The target is an RsaL-like HTH domain-containing protein from Zoogloeaceae.

Target sequence: MKLKTYTGAQIREHRKRLGLNQTEFWGALQITQSGGCRYESGRDIPEPVQLLLNLALGAPKASSSILESLRDLLGHGRRAPPPPRSSY

Starting nanobody, numbered sequentially along the chain: QVQLQESGGGLVQPGGSLRLSCAASGFTISSSIMSWVRQAPGEGREWVSRIIGIGGNTYYADSVKGRFTIARDNVKNTLYLLMDSLKSDDTAVYYCARTVAYIDDPEPTTYWGQGTQVTVSS

Backbone model:
Amino acid sequence: MKLKTYTGAQIREHRKRLGLNQTEFWGALQITQSGGCRYESGRDIPEPVQLLLNLALGAPKASSSILESLRDLLGHGRRAPPPPRSSY
Amino acid sequence: QVQLQESGGGLVQPGGSLRLSCAASGFTISSSIMSWVRQAPGEGREWVSRIIGIGGNTYYADSVKGRFTIARDNVKNTLYLLMDSLKSDDTAVYYCARTVAYIDDPEPTTYWGQGTQVTVSS
């Protein structure tokens, strides 16, 4: 699992390219406008929020790889494959 | 292929109501940034409303707040704009739009429908 560390400035620029204000963008991530404003202004972004940003803003392949790694950590990757359906 | 097709426009008297629909195919609207944008004759495009994310957070331009409601039906993959208390200033072609961008690819893509005409006249 490879995570990128985004700066507040990178997130601000991305949000502006989407044409979203802080309430719209951060609200979609379940983060308050005031919390998002502080991140954009240089407050350190906690690792859980960085993980959320990687999942939400990354290219689909990279984000899916992160999600799969997290699910494997929680035990999903060790299950035996289900038997195939019978055929005649 | 991403496709967006609006419908439900028409002629209505001031104070009237309309419901616009946008049928989407080639992508899932519940995971997308979806917007309504309008263009009056001789004017630029004006953002009207947006619905974002799995939670379906909704946002409105000040000019329509309290009168318009954006909604989506994730089963039918359809976006709606419910318009009440219509005014002559609401006369425009209304477009459904989808915006896609990734943080490591700086060129956002916007997909537009063909538009549906709304005319509010006495």
């Amino acid at each position: 699992m490879k995570l990128k560390t985004y700066t507040g400035a990178q997130i601000r620029e991305h949000r502006k390219r989407l044409g979203l204000n802080q309430t719209e963008f951060w609200g979609a991530l379940q983060i308050t406008q005031s919390g998002g404003c502080r991140y954009e202004s240089g407050r350190d972004i906690p690792e859980p929020v960085q993980l959320l940003l990687n999942l939400a803003l990354g290219a689909p392949k990279a984000s899916s790889s992160i999600l799969e790694s997290l699910r494997d950590l929680l035990g999903h990757g060790r299950r035996a494959p289900p038997p195939p359906r019978s055929s005649y | 292929q991403v496709q967006l097709q609006e419908s439900g426009g028409g002629l209505v008297q001031p104070g009237g109501s309309l419901r616009l629909s946008c049928a989407a195919s080639g992508f899932t609207i519940s995971s997308s940034i979806m917007s309504w944008v309008r263009q009056a004759p001789g004017e630029g495009r004006e953002w009207v409303s947006r619905i974002i994310g799995i939670g379906g957070n909704t946002y409105y331009a000040d000019s329509v707040k309290g009168r318009f409601t954006i909604a989506r039906d994730n089963v039918k993959n359809t976006l709606y704009l419910l318009m009440d208390s219509l005014k002559s200033d609401d006369t425009a072609v209304y477009y459904c739009a989808r915006t896609v961008a990734y943080i490591d690819d700086p060129e956002p893509t916007t997909y537009w429908g063909q538009g549906t005409q709304v005319t509010v006249s006495s």

All structures and changes in binding described here are computed predictions, not measurements.

Step 1 is Tyr102→Asn, in the binder's CDR3, and it underperforms the starting design in silico. The tyrosine rests against target Gly58, Ala59 and Pro60, where a loop meets a helix. With asparagine, the binder cannot be placed reliably, so its new contacts are unknown. A small amide is probably a poor substitute for a broad ring on this patch. The starting design remains the current lead.

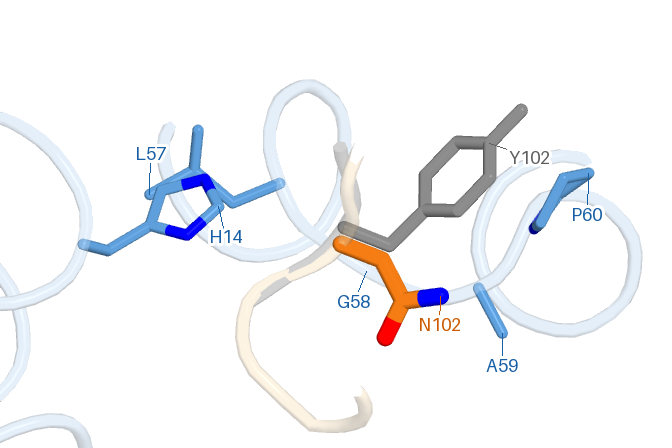
Binder Tyr102→Asn near target His14 and Leu57 through Pro60, with the old side chain gray, the new one orange and target residues blue. The close-ups each come from a single predicted structure, whose polar contacts are dashed; the text goes by what most predictions agree on, which may be fewer bonds.

Step 2, Ile52→Tyr + Asn57→Met in CDR2, lowers predicted affinity. In the lead, binder Ile52 nestles among target Leu20, Glu24 and Ala28, while binder Asn57 hydrogen-bonds to the backbone of target Gly27. The variant's position is uncertain. Tyrosine may crowd the site, and methionine's side chain cannot donate a hydrogen bond, but the two effects cannot be separated. Neither replacement is kept.

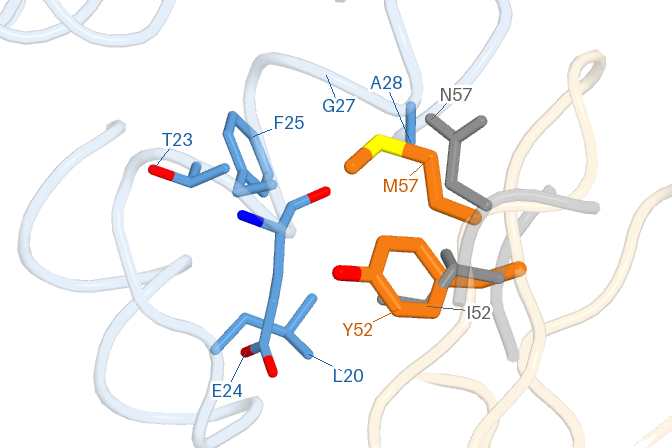
Binder Ile52→Tyr + Asn57→Met, with target Leu20, Glu24, Gly27 and Ala28 among the residues shown.

Step 3 combines Arg50→Gly + Ile103→Asn, and the predicted effect is strongly negative. Binder Arg50, in CDR2, lies against target Leu20 and forms a salt bridge with target Glu24. Binder Ile103, in CDR3, contacts target Tyr6, His14 and Leu57, and shares a backbone-to-backbone hydrogen bond with that leucine. No dependable complex emerges for the variant, which is dropped. Losing the charge pair, the nonpolar packing or both could be responsible.

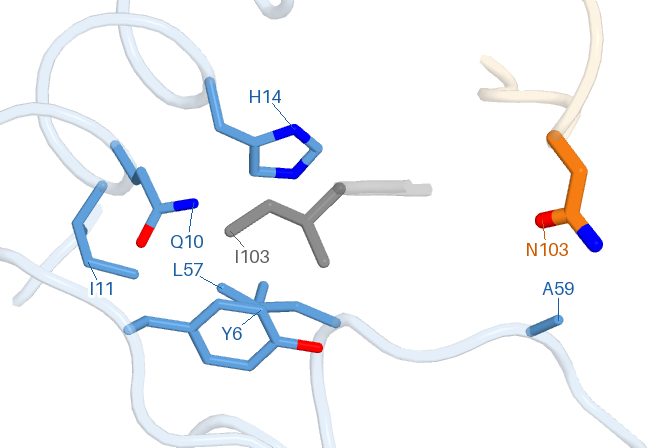
Binder Ile103→Asn, overlaid on the earlier design's pose, near target Tyr6, Ile11, His14 and Leu57.

Step 4, Asp104→Tyr, is predicted to be very harmful. This CDR3 aspartate sits against target Lys4, pairs with its positive charge and hydrogen-bonds to target Tyr6. Tyrosine is neutral and much larger, so it probably cannot reproduce that arrangement, although the modelled complex is too uncertain to inspect. Aspartate stays.

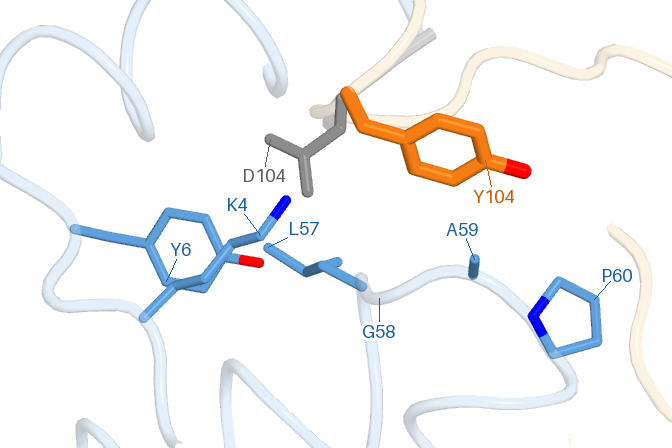
Binder Asp104→Tyr beside target Lys4, Tyr6 and Leu57 through Pro60.

In step 5, Ala101→Gly, predicted affinity increases greatly. The CDR3 alanine presses on target Leu18, whereas glycine only grazes target His14 and Leu18. New packing appears elsewhere: binder Arg50 against target Glu24, binder Thr99 against target Leu18, and binder Ile103 against target Ile11. Removing a methyl group, or freeing the backbone, may let the surrounding residues settle closer. This variant becomes the current lead.

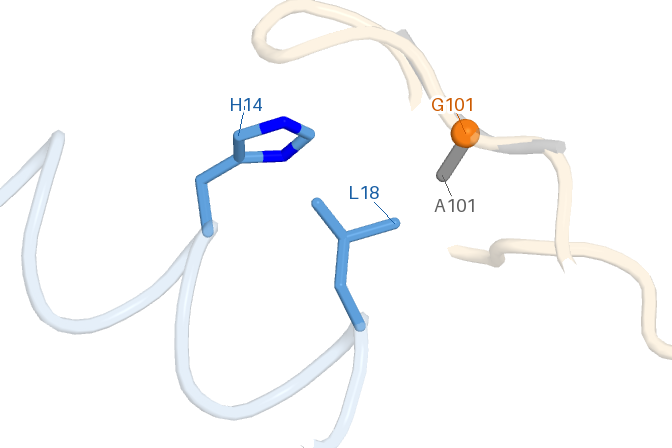
Binder Ala101→Gly next to target His14 and Leu18.

Step 6 brings Tyr102→Asp + Pro106→Gln, which underperforms the new lead in silico. Binder Asp102 still meets target Gly58 and Ala59 but misses Pro60. Binder Asp104 also loses its packing with target Lys4 and its hydrogen bond to target Tyr6. At binder position 106, a backbone hydrogen bond to target Arg17 survives. The contacts cast suspicion on position 102 without isolating it, and both replacements are discarded.

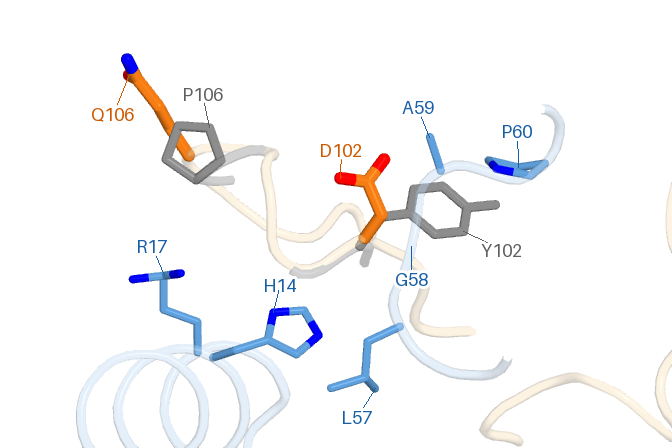
Binder Tyr102→Asp + Pro106→Gln, shown with target His14, Arg17 and Leu57 through Pro60.

With Tyr102→Met in step 7, predicted affinity falls sharply. Methionine reaches the same target residues as tyrosine, Gly58, Ala59 and Pro60, yet binder Asp104 again gives up its packing against target Lys4 and its hydrogen bond to target Tyr6. Covering the patch is apparently not enough, and the ring may also help position the neighbouring stretch of CDR3. The lead keeps tyrosine.

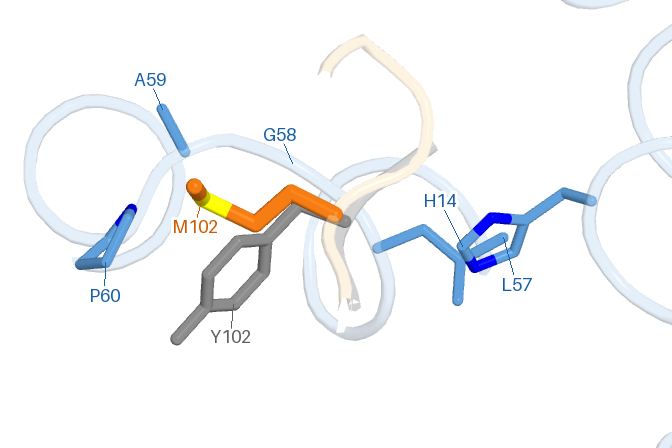
Binder Tyr102→Met alongside target His14 and Leu57 through Pro60.

Step 8, Asp104→Ser + Pro106→Asn, has a negative predicted effect. Binder Ser104 makes no lasting contact, so the salt bridge to target Lys4 and the hydrogen bond to target Tyr6 disappear. Binder Asn106 only brushes target Arg17, where proline had a backbone hydrogen bond. Binder Pro108 takes over from Thr99 against target Leu18, and binder Ile103 loses target Ile11. The missing polar interactions plausibly explain the decline, though either replacement could contribute. The pair is set aside.

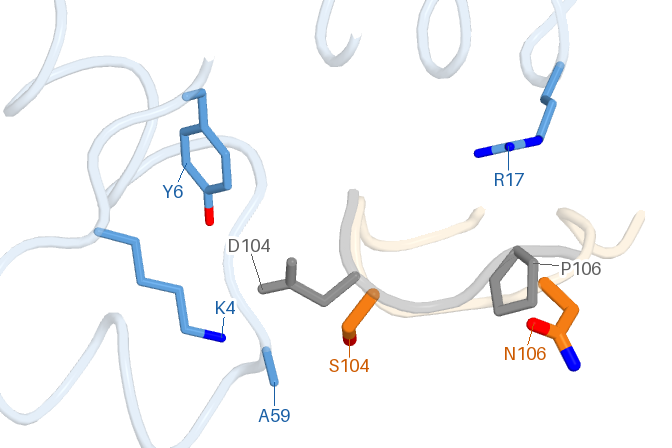
Binder Asp104→Ser + Pro106→Asn near target Lys4, Tyr6, Arg17 and Ala59.

Step 9 is Asp105→Glu, and it outperforms the current lead in silico. Either residue at this CDR3 position makes only glancing contact with target Arg17, and binder Thr99 loses its packing against target Leu18. A longer acidic side chain might sit more favorably relative to the arginine's charge, but the contacts do not explain the gain. Glu105 joins Gly101 in the lead.

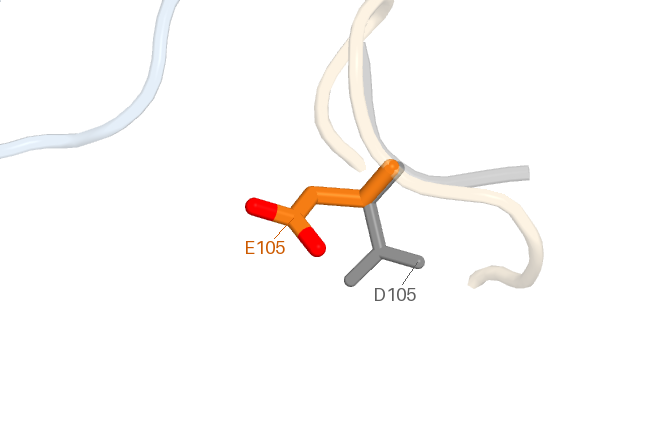
Binder Asp105→Glu, with no target residue close enough to be drawn.

Step 10, Gly55→Ala, is predicted to be harmless but brings no benefit. The CDR2 glycine has no persistent contact with the target, and the added methyl group brings only a faint touch with target Gln30. The position seems peripheral, with room for a small side chain. The lead is unchanged.

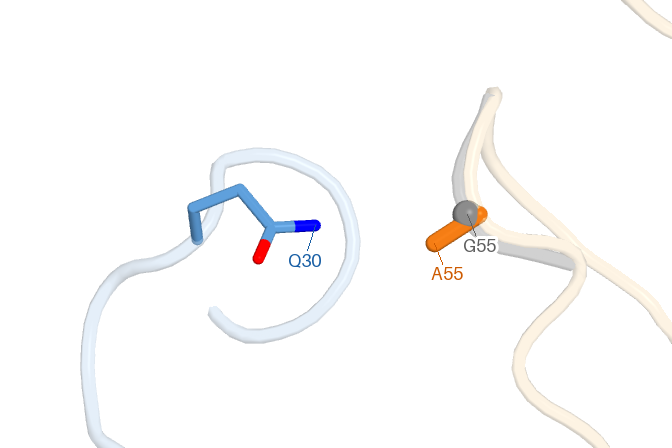
Binder Gly55→Ala near target Gln30.

Step 11, Met34→Val in CDR1, leaves predicted affinity about level. Neither side chain engages the target consistently, which fits the neutral result. Binder Tyr59 stops packing against target Thr23 at no evident cost, suggesting that this contact matters little. Methionine is retained.

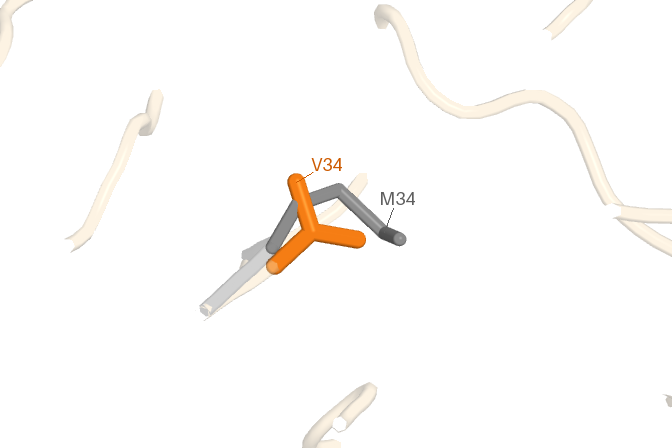
Binder Met34→Val, with no target residue within drawing range.

For step 12, Tyr102→Ser + Ile103→Tyr, the predicted effect is large and negative. Binder Ser102 merely skims target His14 and Leu57 through Ala59. Binder Tyr103 keeps contact with target Tyr6, His14 and Leu57 and adds packing and a hydrogen bond with target Gln10, but it loses target Ile11 and a backbone hydrogen bond to target Arg17. Binder Asp104 loses its packing with target Lys4 and its bond to target Tyr6. The gains, including binder Pro108 against target Leu18, apparently cannot offset these losses. Neither replacement can be blamed alone, and neither is carried forward.

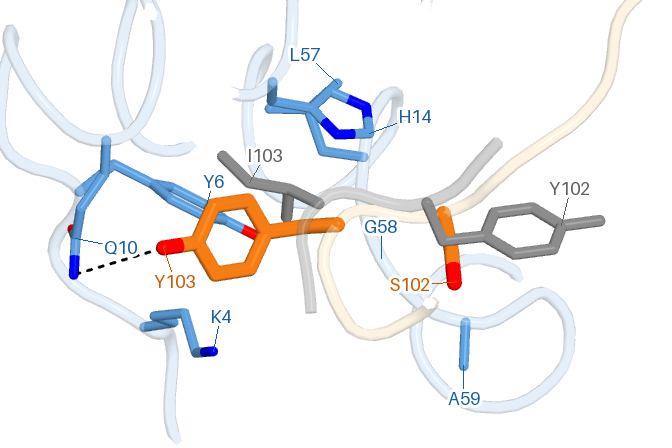
Binder Tyr102→Ser + Ile103→Tyr among target Lys4, Tyr6, Gln10, His14 and Leu57 through Ala59.

Step 13, Tyr102→Trp, is predicted to be harmful. Tryptophan covers target Gly58, Ala59 and Pro60 as tyrosine does, and binder Thr99 even regains its packing against target Leu18. The contacts leave the decline unexplained, though tyrosine's particular shape or its hydroxyl may suit the site better than an indole. Tyr102 remains in the lead.

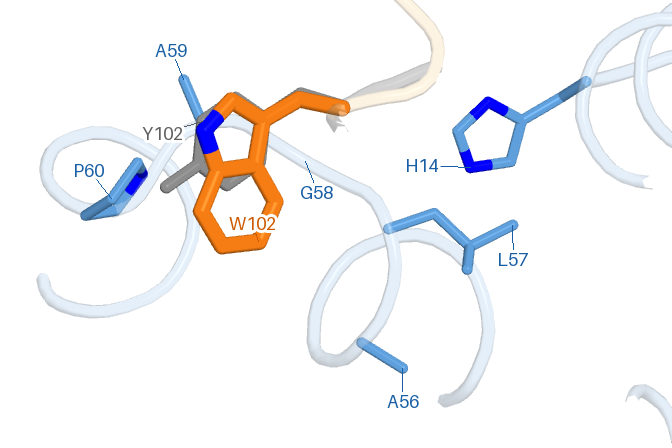
Binder Tyr102→Trp beside target His14 and Ala56 through Pro60.

Step 14 pairs Thr99→Ile + Glu107→Pro in CDR3, and predicted affinity increases. Binder Ile99 packs against target Leu18, which threonine scarcely reaches, while binder position 107 has no stable contact before or after. Binder Asp104, Pro106 and Pro108 gain packing with target Tyr6, Arg17 and Leu18, respectively, and binder Tyr59 loses its packing with target Thr23. Isoleucine is a natural nonpolar partner for leucine, and proline may stiffen the loop in a useful shape, but their contributions are not separated. Both enter the current lead.

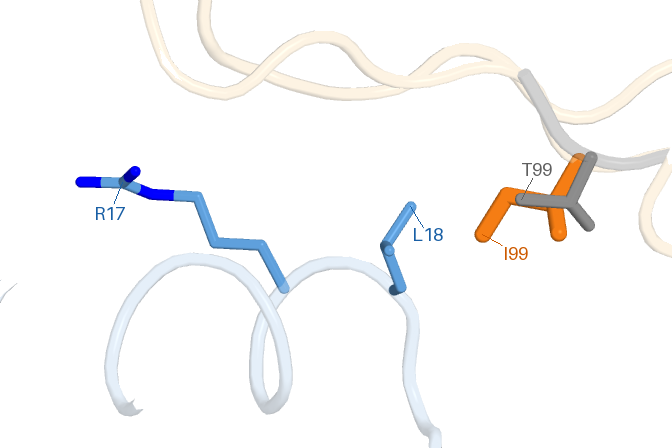
Binder Thr99→Ile next to target Arg17 and Leu18.

In step 15, Ile52→Lys underperforms by a wide margin in silico. The lead's isoleucine contacts target Leu20 and Ala28, both nonpolar, and the lysine variant yields no trustworthy binding geometry. A long, charged side chain probably fits poorly where a compact hydrophobic one sits. The replacement is rejected.

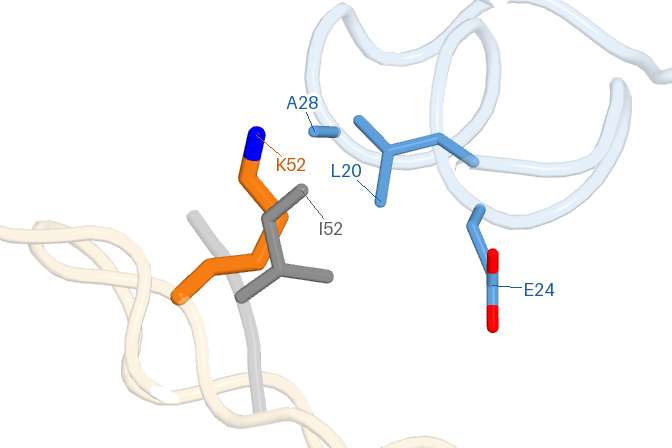
Binder Ile52→Lys near target Leu20, Glu24 and Ala28.

Step 16, Ile99→Leu, is predicted to be roughly neutral. Leucine maintains the contact with target Leu18, although binder Ile33, in CDR1, no longer packs against target Leu18 and Leu20. Either branched hydrophobic side chain seems to serve at binder position 99, and the lead keeps isoleucine.

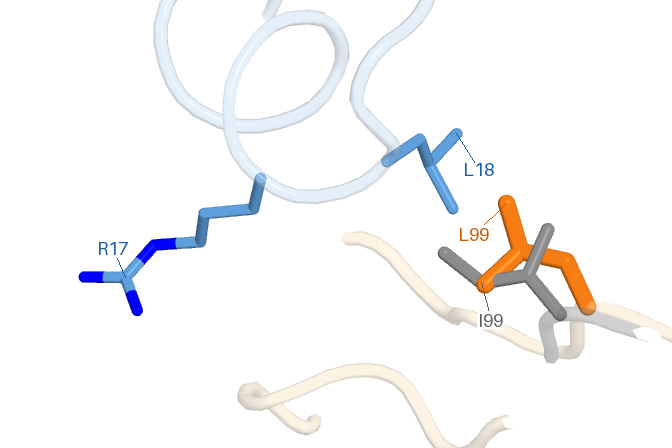
Binder Ile99→Leu, shown with target Arg17 and Leu18.

The best design overall is the lead from step 14, carrying Thr99→Ile + Ala101→Gly + Asp105→Glu + Glu107→Pro, all in CDR3. It far outperforms the starting nanobody in silico, and its interface is predicted with confidence.

Final sequence: QVQLQESGGGLVQPGGSLRLSCAASGFTISSSIMSWVRQAPGEGREWVSRIIGIGGNTYYADSVKGRFTIARDNVKNTLYLLMDSLKSDDTAVYYCARIVGYIDEPPPTTYWGQGTQVTVSS

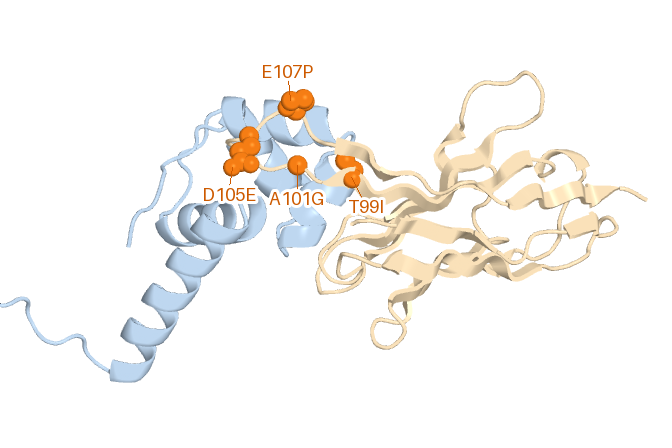
The whole final complex, with the target pale blue, the binder pale orange and side chains that differ from the start as orange spheres.

Against this target, the predictions favor a binder whose CDR3 presents Tyr102, Ile103 and Asp104. The tyrosine covers target Gly58 through Pro60 and does better than asparagine, methionine or tryptophan. The isoleucine supplies a branched nonpolar group among target Tyr6, Ile11, His14 and Leu57, although it is only ever replaced alongside another residue. The aspartate offers a short acidic side chain to target Lys4 and Tyr6.

Around that core, the predictions favor glycine over alanine at binder position 101 and glutamate over aspartate at 105. They also favor isoleucine or leucine at binder position 99, facing target Leu18, in combination with binder Pro107. In the rest of the modelled interface, binder Ile33 covers target Leu18 and Leu20, and binder Ile52 covers target Leu20 and Ala28. Binder Arg50 provides a positive charge for target Glu24, binder Tyr59 lies against the same glutamate, and binder Asn57 hydrogen-bonds to the backbone of target Gly27.

The changes to avoid in the binder are substituting Tyr102, removing the acid at 104 and putting lysine at 52. Paired replacements also argue for caution at binder positions 50, 57, 103 and 106. The predicted gains come from keeping the main contact residues and adjusting the CDR3 positions around them.